Client: The target is the chemotaxis protein CheX from Rhodovulum imhoffii, and the starting binder is an antibody Fv. Structures and binding effects alike are computed here, not measured. Residues are numbered sequentially along each chain.

Target: MAPRRSPSAPDALYCFLNAARGRPVIIDVGRVEVVDAPRMQILLCAEREWRSAGVKFRLSNCTEIFRRGASMLGVDMEIFEQEPGA

Starting binder: VH: EVQLVESGGGLVQPGGSLRLSCAASGYTFTSLDIHWVRQAPGKGLEWVGMIDPKDGSKRFNPNFKDRFTISADTSKNTAYLQMNSLRAEDTAVYYCATLDQNSPDNDYWGQGTLVTVSS VL: DIQMTQSPSSLSASVGDRVTITCKSSQSESDDLVLIGGIAWYQQKPGKAPKLLIYWLDELASGVPSRFSGSGSGTDFTLTISSLQPEDFATYYCQQDYGDPYTFGQGTKVEIK

Co-folded model of the target and the binder:
């Protein structure tokens, strides 16, 4: 029986980012089928924190599904495409 | 010009101790972490650990934590790797490096120093 | 520990060939988010320290020729040399910094055919 793919819990994403402070981060979103507000809030806060610290942060493999989900939550994906520390 | 120069390598018997030095120059010593990476003859690269010279915080590969320690002296722009209870499998070239994952211009490596653990 | 498994262990190629080296991390694939730190690729020639080629997955280090490129999807990462040159015969390592310890792949030796 193949394991199902499920949305990562917000706790897991938060714990990863908390441990990775000060280090460059990439989060691959290519497998995301459900874009939810709690995880999006964590990603937005992280982008802001990393950018203000001059450390690289990026979402990779962004799909149309992800972009549409972000748009439905009122999130402009250009936020994740800004230069670090500029 | 940025330089990292390792020293202190040599022949040591099993169970012995050795301290390696990494002398840094050409940049602000406290601005970059210092990493130790080793390579056994004919083998790949293995991360040993690192120190942030600014505050002395450290991270270690668990395989070495109980035998190796890392320190830095900011007055001498030098990092150290103290190796205790050495074993034959610790035979390797030891590099210091500034494995800066945020900027390619800050990725500097020394030329390495050979440690041979042999009876 | 996150293990990085490179493939192939060695390869033989001619000048002008396109060369592809892959690296797979041992991170879980069951979650929809794949949490990556940075992925780097290093070149090493005998008797020399490693030299950074690619960092942060797909960014080219300063002074590295544009024939080198990096990419990744999920836990699979790739270094590509679009047209192999005589100076590219070396051993290549991937490296991750997502978790402690930082780990390198076991290396891929690129040799003259």
């Amino acid at each position: 029986m193949a394991p199902r793919r499920s949305p990562s819990a917000p706790d897991a994403l938060y714990c990863f980012l908390n441990a990775a402070r000060g280090r460059p981060v990439i989060i691959d979103v290519g497998r995301v089928e459900v874009v939810d507000a709690p995880r999006m809030q964590i990603l937005l806060c992280a982008e802001r924190e990393w950018r203000s610290a001059g450390v690289k942060f990026r979402l990779s493999n962004c799909t149309e599904i992800f972009r549409r989900g972000a748009s439905m939550l009122g999130v402009d994906m250009e936020i994740f495409e800004q230069e670090p520390g500029a | 010009e940025v330089q990292l120069v390792e020293s202190g390598g040599g022949l040591v018997q099993p169970g012995g101790s050795l301290r390696l030095s990494c002398a840094a120059s050409g940049y602000t010593f406290t601005s970059l972490d210092i990493h130790w990476v080793r390579q056994a003859p004919g083998k790949g690269l293995e991360w040993v650990g690192m120190i942030d010279p600014k505050d002395g915080s450290k991270r270690f590969n668990p395989n070495f934590k109980d035998r190796f320690t890392i320190s830095a002296d900011t007055s001498k722009n030098t990092a150290y790797l103290q190796m205790n209870s050495l074993r034959a499998e610790d035979t390797a070239v030891y590099y210091c490096a500034t494995l800066d994952q945020n900027s390619p211009d800050n990725d500097y490596w020394g030329q390495g120093t050979l440690v041979t653990v042999s009876s | 520990d996150i293990q990085m498994t490179q493939s192939p262990s060695s390869l033989s190629a001619s000048v002008g060939d396109r060369v592809t080296i892959t690296c797979k991390s041992s991170q879980s694939e069951s979650d929809d988010l794949v949490l990556i730190g940075g992925i780097a690729w290093y070149q090493q020639k005998p008797g020399k320290a490693p030299k950074l080629l690619i960092y942060w997955l797909d960014e080219l280090a300063s002074g590295v020729p544009s024939r080198f490129s990096g990419s990744g999807s999920g836990t699979d990462f790739t270094l590509t040399i679009s047209s192999l040159q005589p100076e590219d015969f070396a051993t290549y390592y991937c490296q991750q910094d997502y978790g402690d310890p930082y780990t390198f792949g076991q290396g891929t030796k690129v040799e003259i055919k």

The first variant is VH R59W + VL W56E. In the parent, VH R59 in CDR-H2 lies against target R23, two like charges close together. VL W56 in CDR-L2 packs on target I26, K56, F57 and R58, and its backbone hydrogen-bonds to R58. Gain, loss or no change from this pair?

Consultant: A predicted loss, so the parent stays. W59 finds no steady target contact, E56 keeps only packing on target P24, and the modelled pose shifts. The likely reason is the lost aromatic surface at VL 56, though the swaps came together.

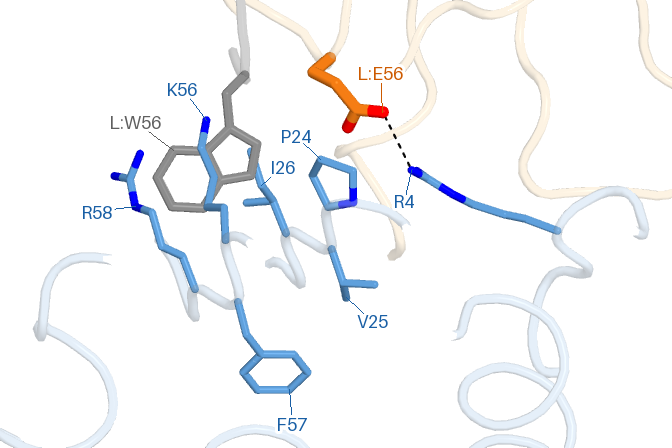
VL W56E near target P24, I26, K56, F57 and R58, with the old side chain gray, the new one orange and the target blue. The close-ups each come from a single predicted structure, whose polar contacts are dashed; the text follows the consensus of the predictions, so the two can differ.

Client: Next is VL V34G + D97E. V34, in CDR-L1, pairs backbone to backbone with target D28, and its side chain packs on D28 and R31. D97, in CDR-L3, makes a backbone hydrogen bond to target R23. Should this variant be avoided?

Consultant: No, it is predicted to improve binding, and it becomes the parent. G34 keeps the backbone pairing with D28 without the side-chain packing, while E97 hardly contacts R23. Perhaps a greasy valine gains little beside two charged residues, but the pair can't be separated.

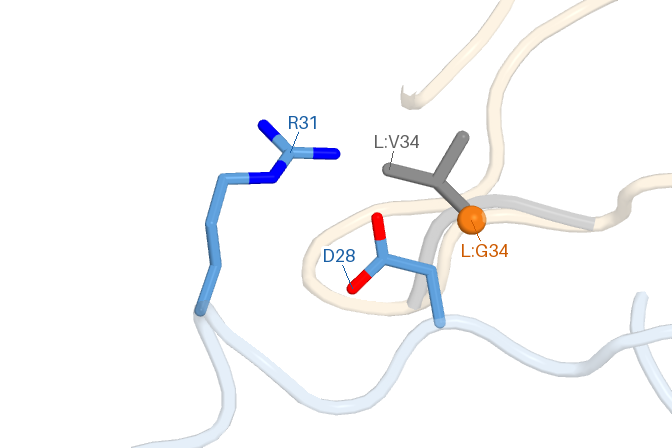
VL V34G beside target D28 and R31.

Client: Now VH Q101I + N102D, both in CDR-H3. Q101 packs on target P24. N102 packs on P24 and V55, and its side chain hydrogen-bonds to the backbone of K56. Will this variant let the binder engage the target more strongly?

Consultant: No, less strongly, by prediction, and the parent is unchanged. I101 only grazes P24, and D102 still packs there but loses V55 and the hydrogen bond to K56. That lost bond is a plausible cause, with the two swaps unresolved.

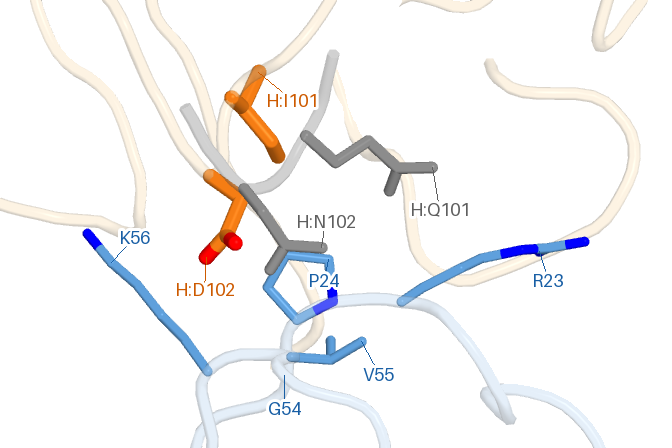
VH Q101I and N102D near target P24, V55 and K56.

Client: Take VH R59Y + VL L35Y. VH R59 still sits near target R23 with the same charge. VL L35, in CDR-L1, packs on target L13 and F16. Up, down or flat: binding after this pair?

Consultant: Up, the model predicts, and both swaps carry forward. VL Y35 now packs on A12, L13, F16 and I27, and its side chain hydrogen-bonds to the backbone of L13. VH Y59 has no steady contact. The larger aromatic at VL 35 probably helps, and losing the like charge near R23 may too. The gain comes even though VL D100 gives up its salt bridge with R23.

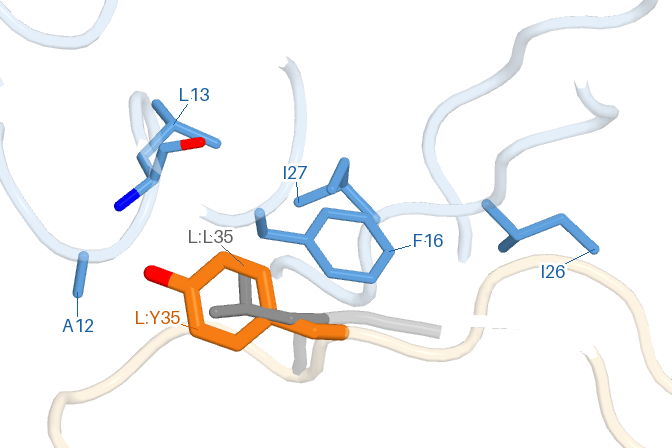
VL L35Y among target A12, L13, F16 and I27.

Client: Next, VL Y35H + W56I. Y35 has the contacts you just listed. W56 packs on target P24, I26, K56, F57 and R58, its side chain hydrogen-bonds to the backbone of V25, and its own backbone bonds to R58. Tighter or looser binding after this variant?

Consultant: Much looser, according to the prediction, so the parent holds. H35 keeps only A12 and F16. I56 keeps P24, I26 and K56 but loses both hydrogen bonds. Each new side chain is smaller and covers less of the target, which likely matters, though the shares are unknown.

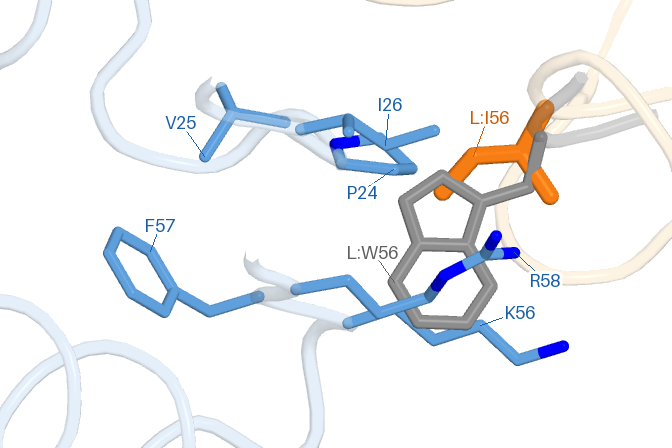
VL W56I near target P24, V25, I26, K56, F57 and R58.

Client: What about VL Y55F + W56I? Y55, a framework residue, packs on target K56, and W56 is as before. So if I introduce this pair, does binding go down?

Consultant: Yes, it is expected to drop, and the parent stays. F55 has no steady contact, and I56 again loses F57, R58 and both hydrogen bonds. The reduced contact at VL 56 is the likelier cause, but Y55F may contribute.

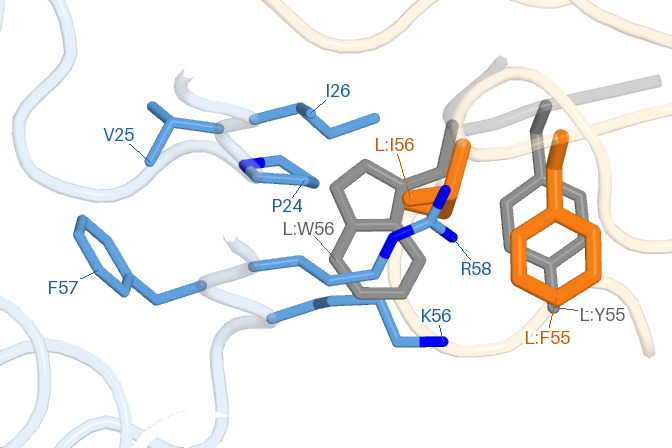
VL Y55F and W56I near target V25, I26, K56, F57 and R58.

Client: Now VL G34S + G99P. G34 offers target D28 only its backbone pairing. G99, in CDR-L3, scarcely meets target A19 and R23. Gain, loss or no change?

Consultant: A predicted gain, and this variant becomes the parent. S34 keeps the backbone pairing, packs on D28 and hydrogen-bonds to R31. P99 packs on F16, A19 and A20. A small polar side chain suits the charged pair, and proline adds nonpolar surface beside nonpolar residues; either or both could account for the gain.

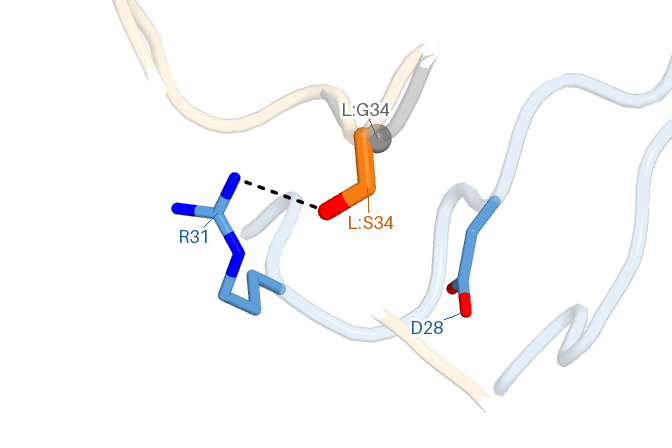
VL G34S beside target D28 and R31.

Client: The next variant is VL L33I + Y35L, both in CDR-L1. L33 packs on target L13, I27, V29, V32 and R39, with a backbone hydrogen bond to R31. Y35 packs on A12, L13, F16 and I27 and bonds to the backbone of L13. Should it be avoided?

Consultant: Yes, binding is predicted to fall sharply, and the parent remains. I33 loses I27, V29 and the bond to R31. L35 loses A12, L13 and its hydrogen bond, since leucine has no polar group to make one. VL D100 regains its salt bridge with R23, which evidently doesn't compensate.

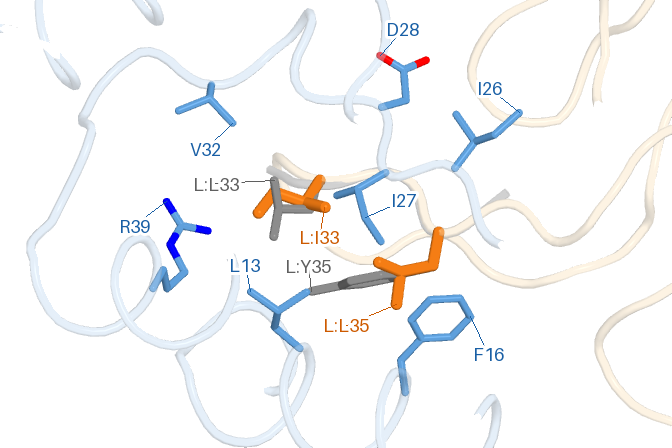
VL L33I and Y35L among target L13, F16, I27, V32 and R39.

Client: Then VL L33I + Y102F. L33 is as just described. Y102, in CDR-L3, packs on target R23 and hydrogen-bonds to it. Will this let the binder engage the target more strongly?

Consultant: No, less strongly, the prediction says, so the parent is kept. I33 retains only R39, and F102 has no steady contact. Phenylalanine lacks the hydroxyl, so the bond to R23 can't form. Both losses could count.

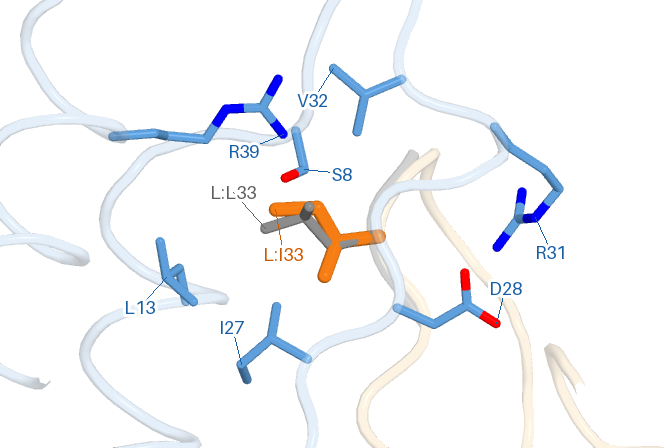
VL L33I near target L13, I27, R31, V32 and R39.

Client: Consider VL L33W + S34K. L33 has the same broad nonpolar contacts. S34 packs on target D28, pairs with it through the backbone, and hydrogen-bonds to R31. Up, down or flat: binding after this?

Consultant: Far down, by prediction, with no change of parent. W33 keeps L33's packing and adds target L43 and F66, so lost packing there doesn't explain the result. K34 still meets D28 but puts a positive charge near R31 in place of a hydrogen bond, a likelier culprit.

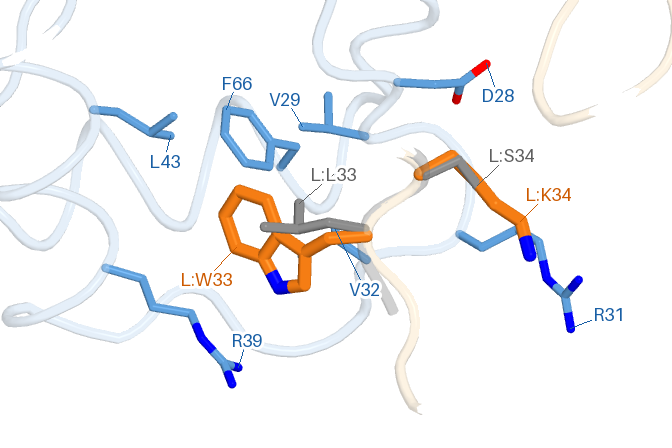
VL L33W and S34K near target D28, R31, V32, L43 and F66.

Client: Next is VL D31Y + L57V. D31, in CDR-L1, makes a backbone hydrogen bond to target R31. L57, in CDR-L2, packs on I26. Tighter or looser?

Consultant: Much looser in the prediction, and the parent stands. Y31 keeps the backbone bond, packs on S8, A9 and A12, and hydrogen-bonds to the backbone of P7. V57 merely brushes I26 and R58. The shorter valine may cost some packing, but the contacts don't really explain so large a drop.

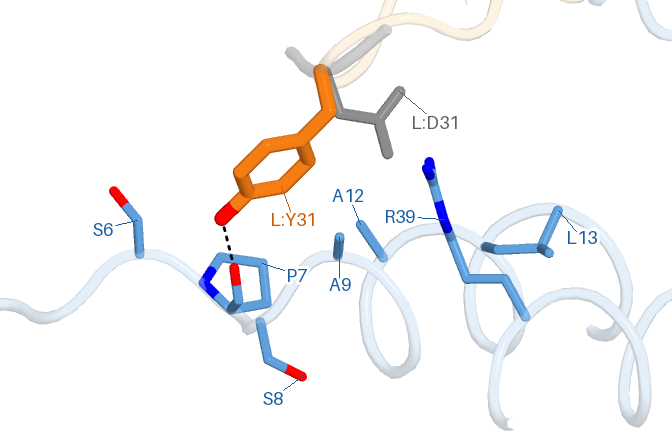
VL D31Y near target P7, S8, A9 and A12.

Client: Now VH N102S + VL S34G. VH N102 packs on target P24 and V55, and its side chain hydrogen-bonds to the backbones of G54 and K56. VL S34 contacts D28 and R31. So if I introduce both, does binding go down?

Consultant: Yes, a drop is predicted, so neither is adopted. VH S102 barely reaches P24, and VL G34 keeps only the backbone pairing with D28. The shorter serine probably can't replace asparagine's contacts, but either position could be responsible.

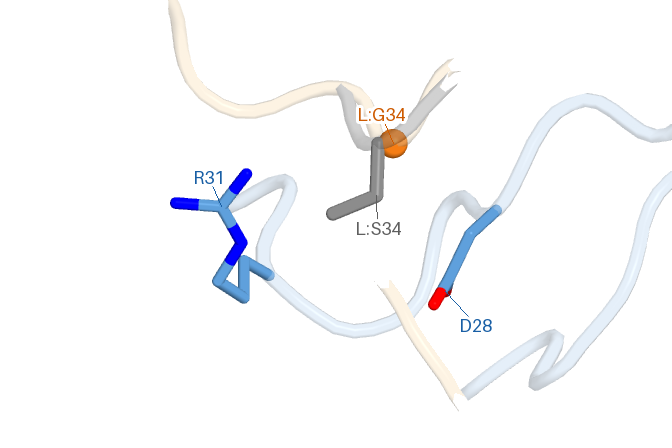
VL S34G beside target D28 and R31.

Client: Take VL W56D + E97R. W56 packs on target I26, K56, F57 and R58, with hydrogen bonds to V25's backbone and to R58. E97 lightly touches R23 and P24. Gain, loss or no change?

Consultant: A predicted loss, leaving the parent in place. D56 packs only on P24, R97 scarcely meets R23, and the modelled pose shifts. A small charged side chain can't supply tryptophan's nonpolar surface, and arginine near R23 adds like charge. Their shares are unknown.

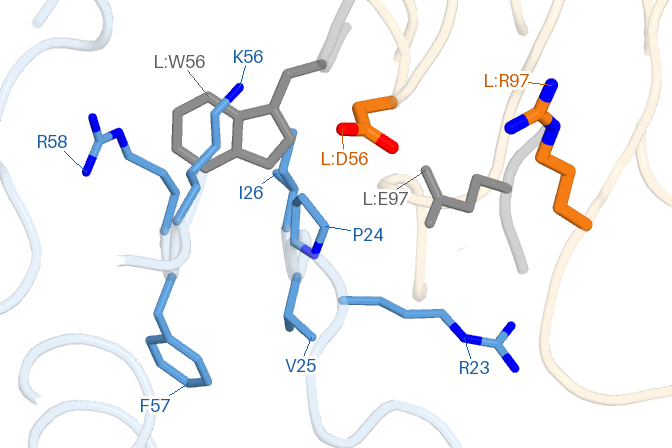
VL W56D and E97R near target R23, P24, I26, F57 and R58.

Client: What of VL D32A + I36R, both in CDR-L1? D32 forms a salt bridge with target R39 and packs on V32. I36 packs on I26 and D28 and pairs backbone to backbone with I26. Should it be avoided?

Consultant: Yes, binding is predicted to drop heavily, and the parent is retained. A32 packs on R31 but has no charge to offer R39. R36 keeps the backbone pairing and loses the packing. The missing salt bridge is a reasonable suspect, alongside the lost nonpolar contact.

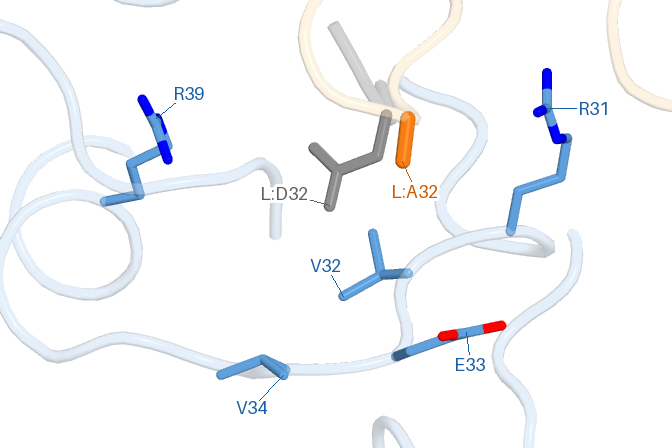
VL D32A near target R31, V32 and R39.

Client: Next, VL E97D + P99H in CDR-L3. E97 has its light contact with target R23 and P24, and P99 packs on F16, A19 and A20. Will the binder engage the target more strongly?

Consultant: No, less strongly, as modelled, so the parent carries on. D97 gains a backbone hydrogen bond to R23, and VL D100 regains its salt bridge there. H99, however, has no steady contact. Losing proline's nonpolar packing probably outweighs the gains at R23.

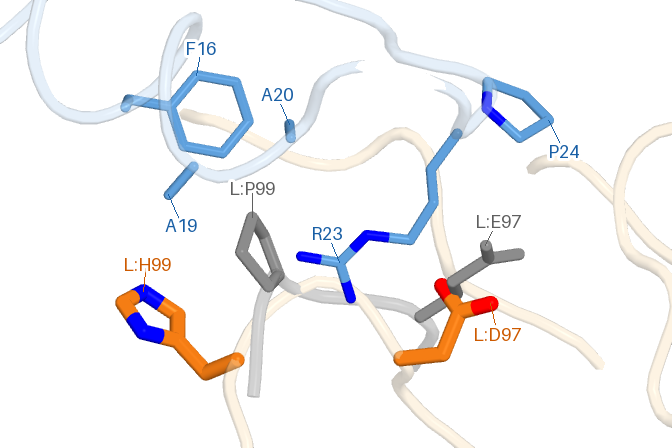
VL E97D and P99H near target F16, A19, A20, R23 and P24.

Client: And VH Q101E + VL Y35L? VH Q101 lightly touches target P24 and K56. VL Y35 packs on A12, L13, F16 and I27 and bonds to L13's backbone. Up, down or flat?

Consultant: Far down, again by prediction, and the parent is unchanged. VH E101 gains a salt bridge with R23 and packs on P24, while VL L35 keeps only F16 and I27. The lost tyrosine contacts likely outweigh the new salt bridge.

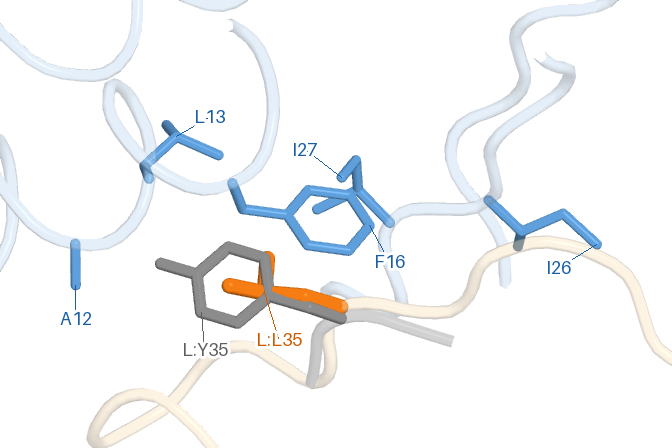
VL Y35L among target A12, L13, F16 and I27.

Client: Which design is best overall, then?

Consultant: The current parent, which carries VH R59Y and VL V34S, L35Y, D97E and G99P. It is predicted to bind far better than the start.

Best design: VH: EVQLVESGGGLVQPGGSLRLSCAASGYTFTSLDIHWVRQAPGKGLEWVGMIDPKDGSKYFNPNFKDRFTISADTSKNTAYLQMNSLRAEDTAVYYCATLDQNSPDNDYWGQGTLVTVSS VL: DIQMTQSPSSLSASVGDRVTITCKSSQSESDDLSYIGGIAWYQQKPGKAPKLLIYWLDELASGVPSRFSGSGSGTDFTLTISSLQPEDFATYYCQQEYPDPYTFGQGTKVEIK

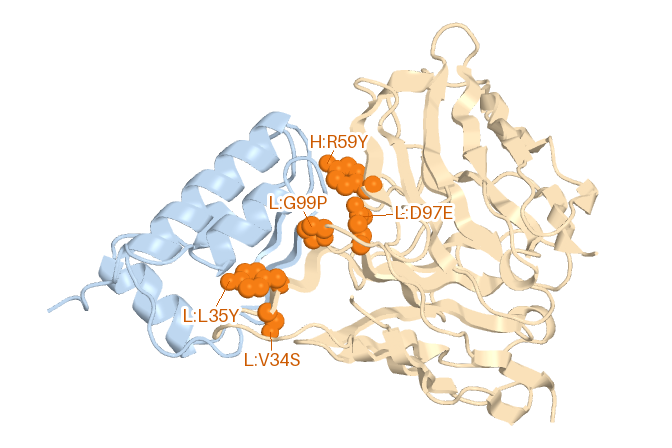
The whole final complex, target pale blue and binder pale orange, with side chains that differ from the start as orange spheres.

Client: What does this target want from a binder?

Consultant: The predictions favor a nonpolar CDR-L1 edged with polar groups. At VL 35 they favor tyrosine, which reaches A12, L13, F16 and I27; histidine and leucine both came with large losses. Leucine suits VL 33, though its replacements were always paired with other swaps. VL 34 favors a small polar side chain beside D28 and R31, and serine looks better than lysine. An acid at VL 32 can pair with R39.

Keep tryptophan at VL 56: glutamate, isoleucine and aspartate all came with losses, never tested alone. Proline at VL 99 suits the nonpolar patch of F16, A19 and A20, and tyrosine at VL 102 suits R23. At VH 102, asparagine looks better than aspartate or serine, while VH 59 needs no arginine.

Avoid adding positive charge near R23 or R31, and don't trade nonpolar packing for a salt bridge to R23: variants that gained one still lost overall. These lessons remain tentative, because every variant changed two positions at once.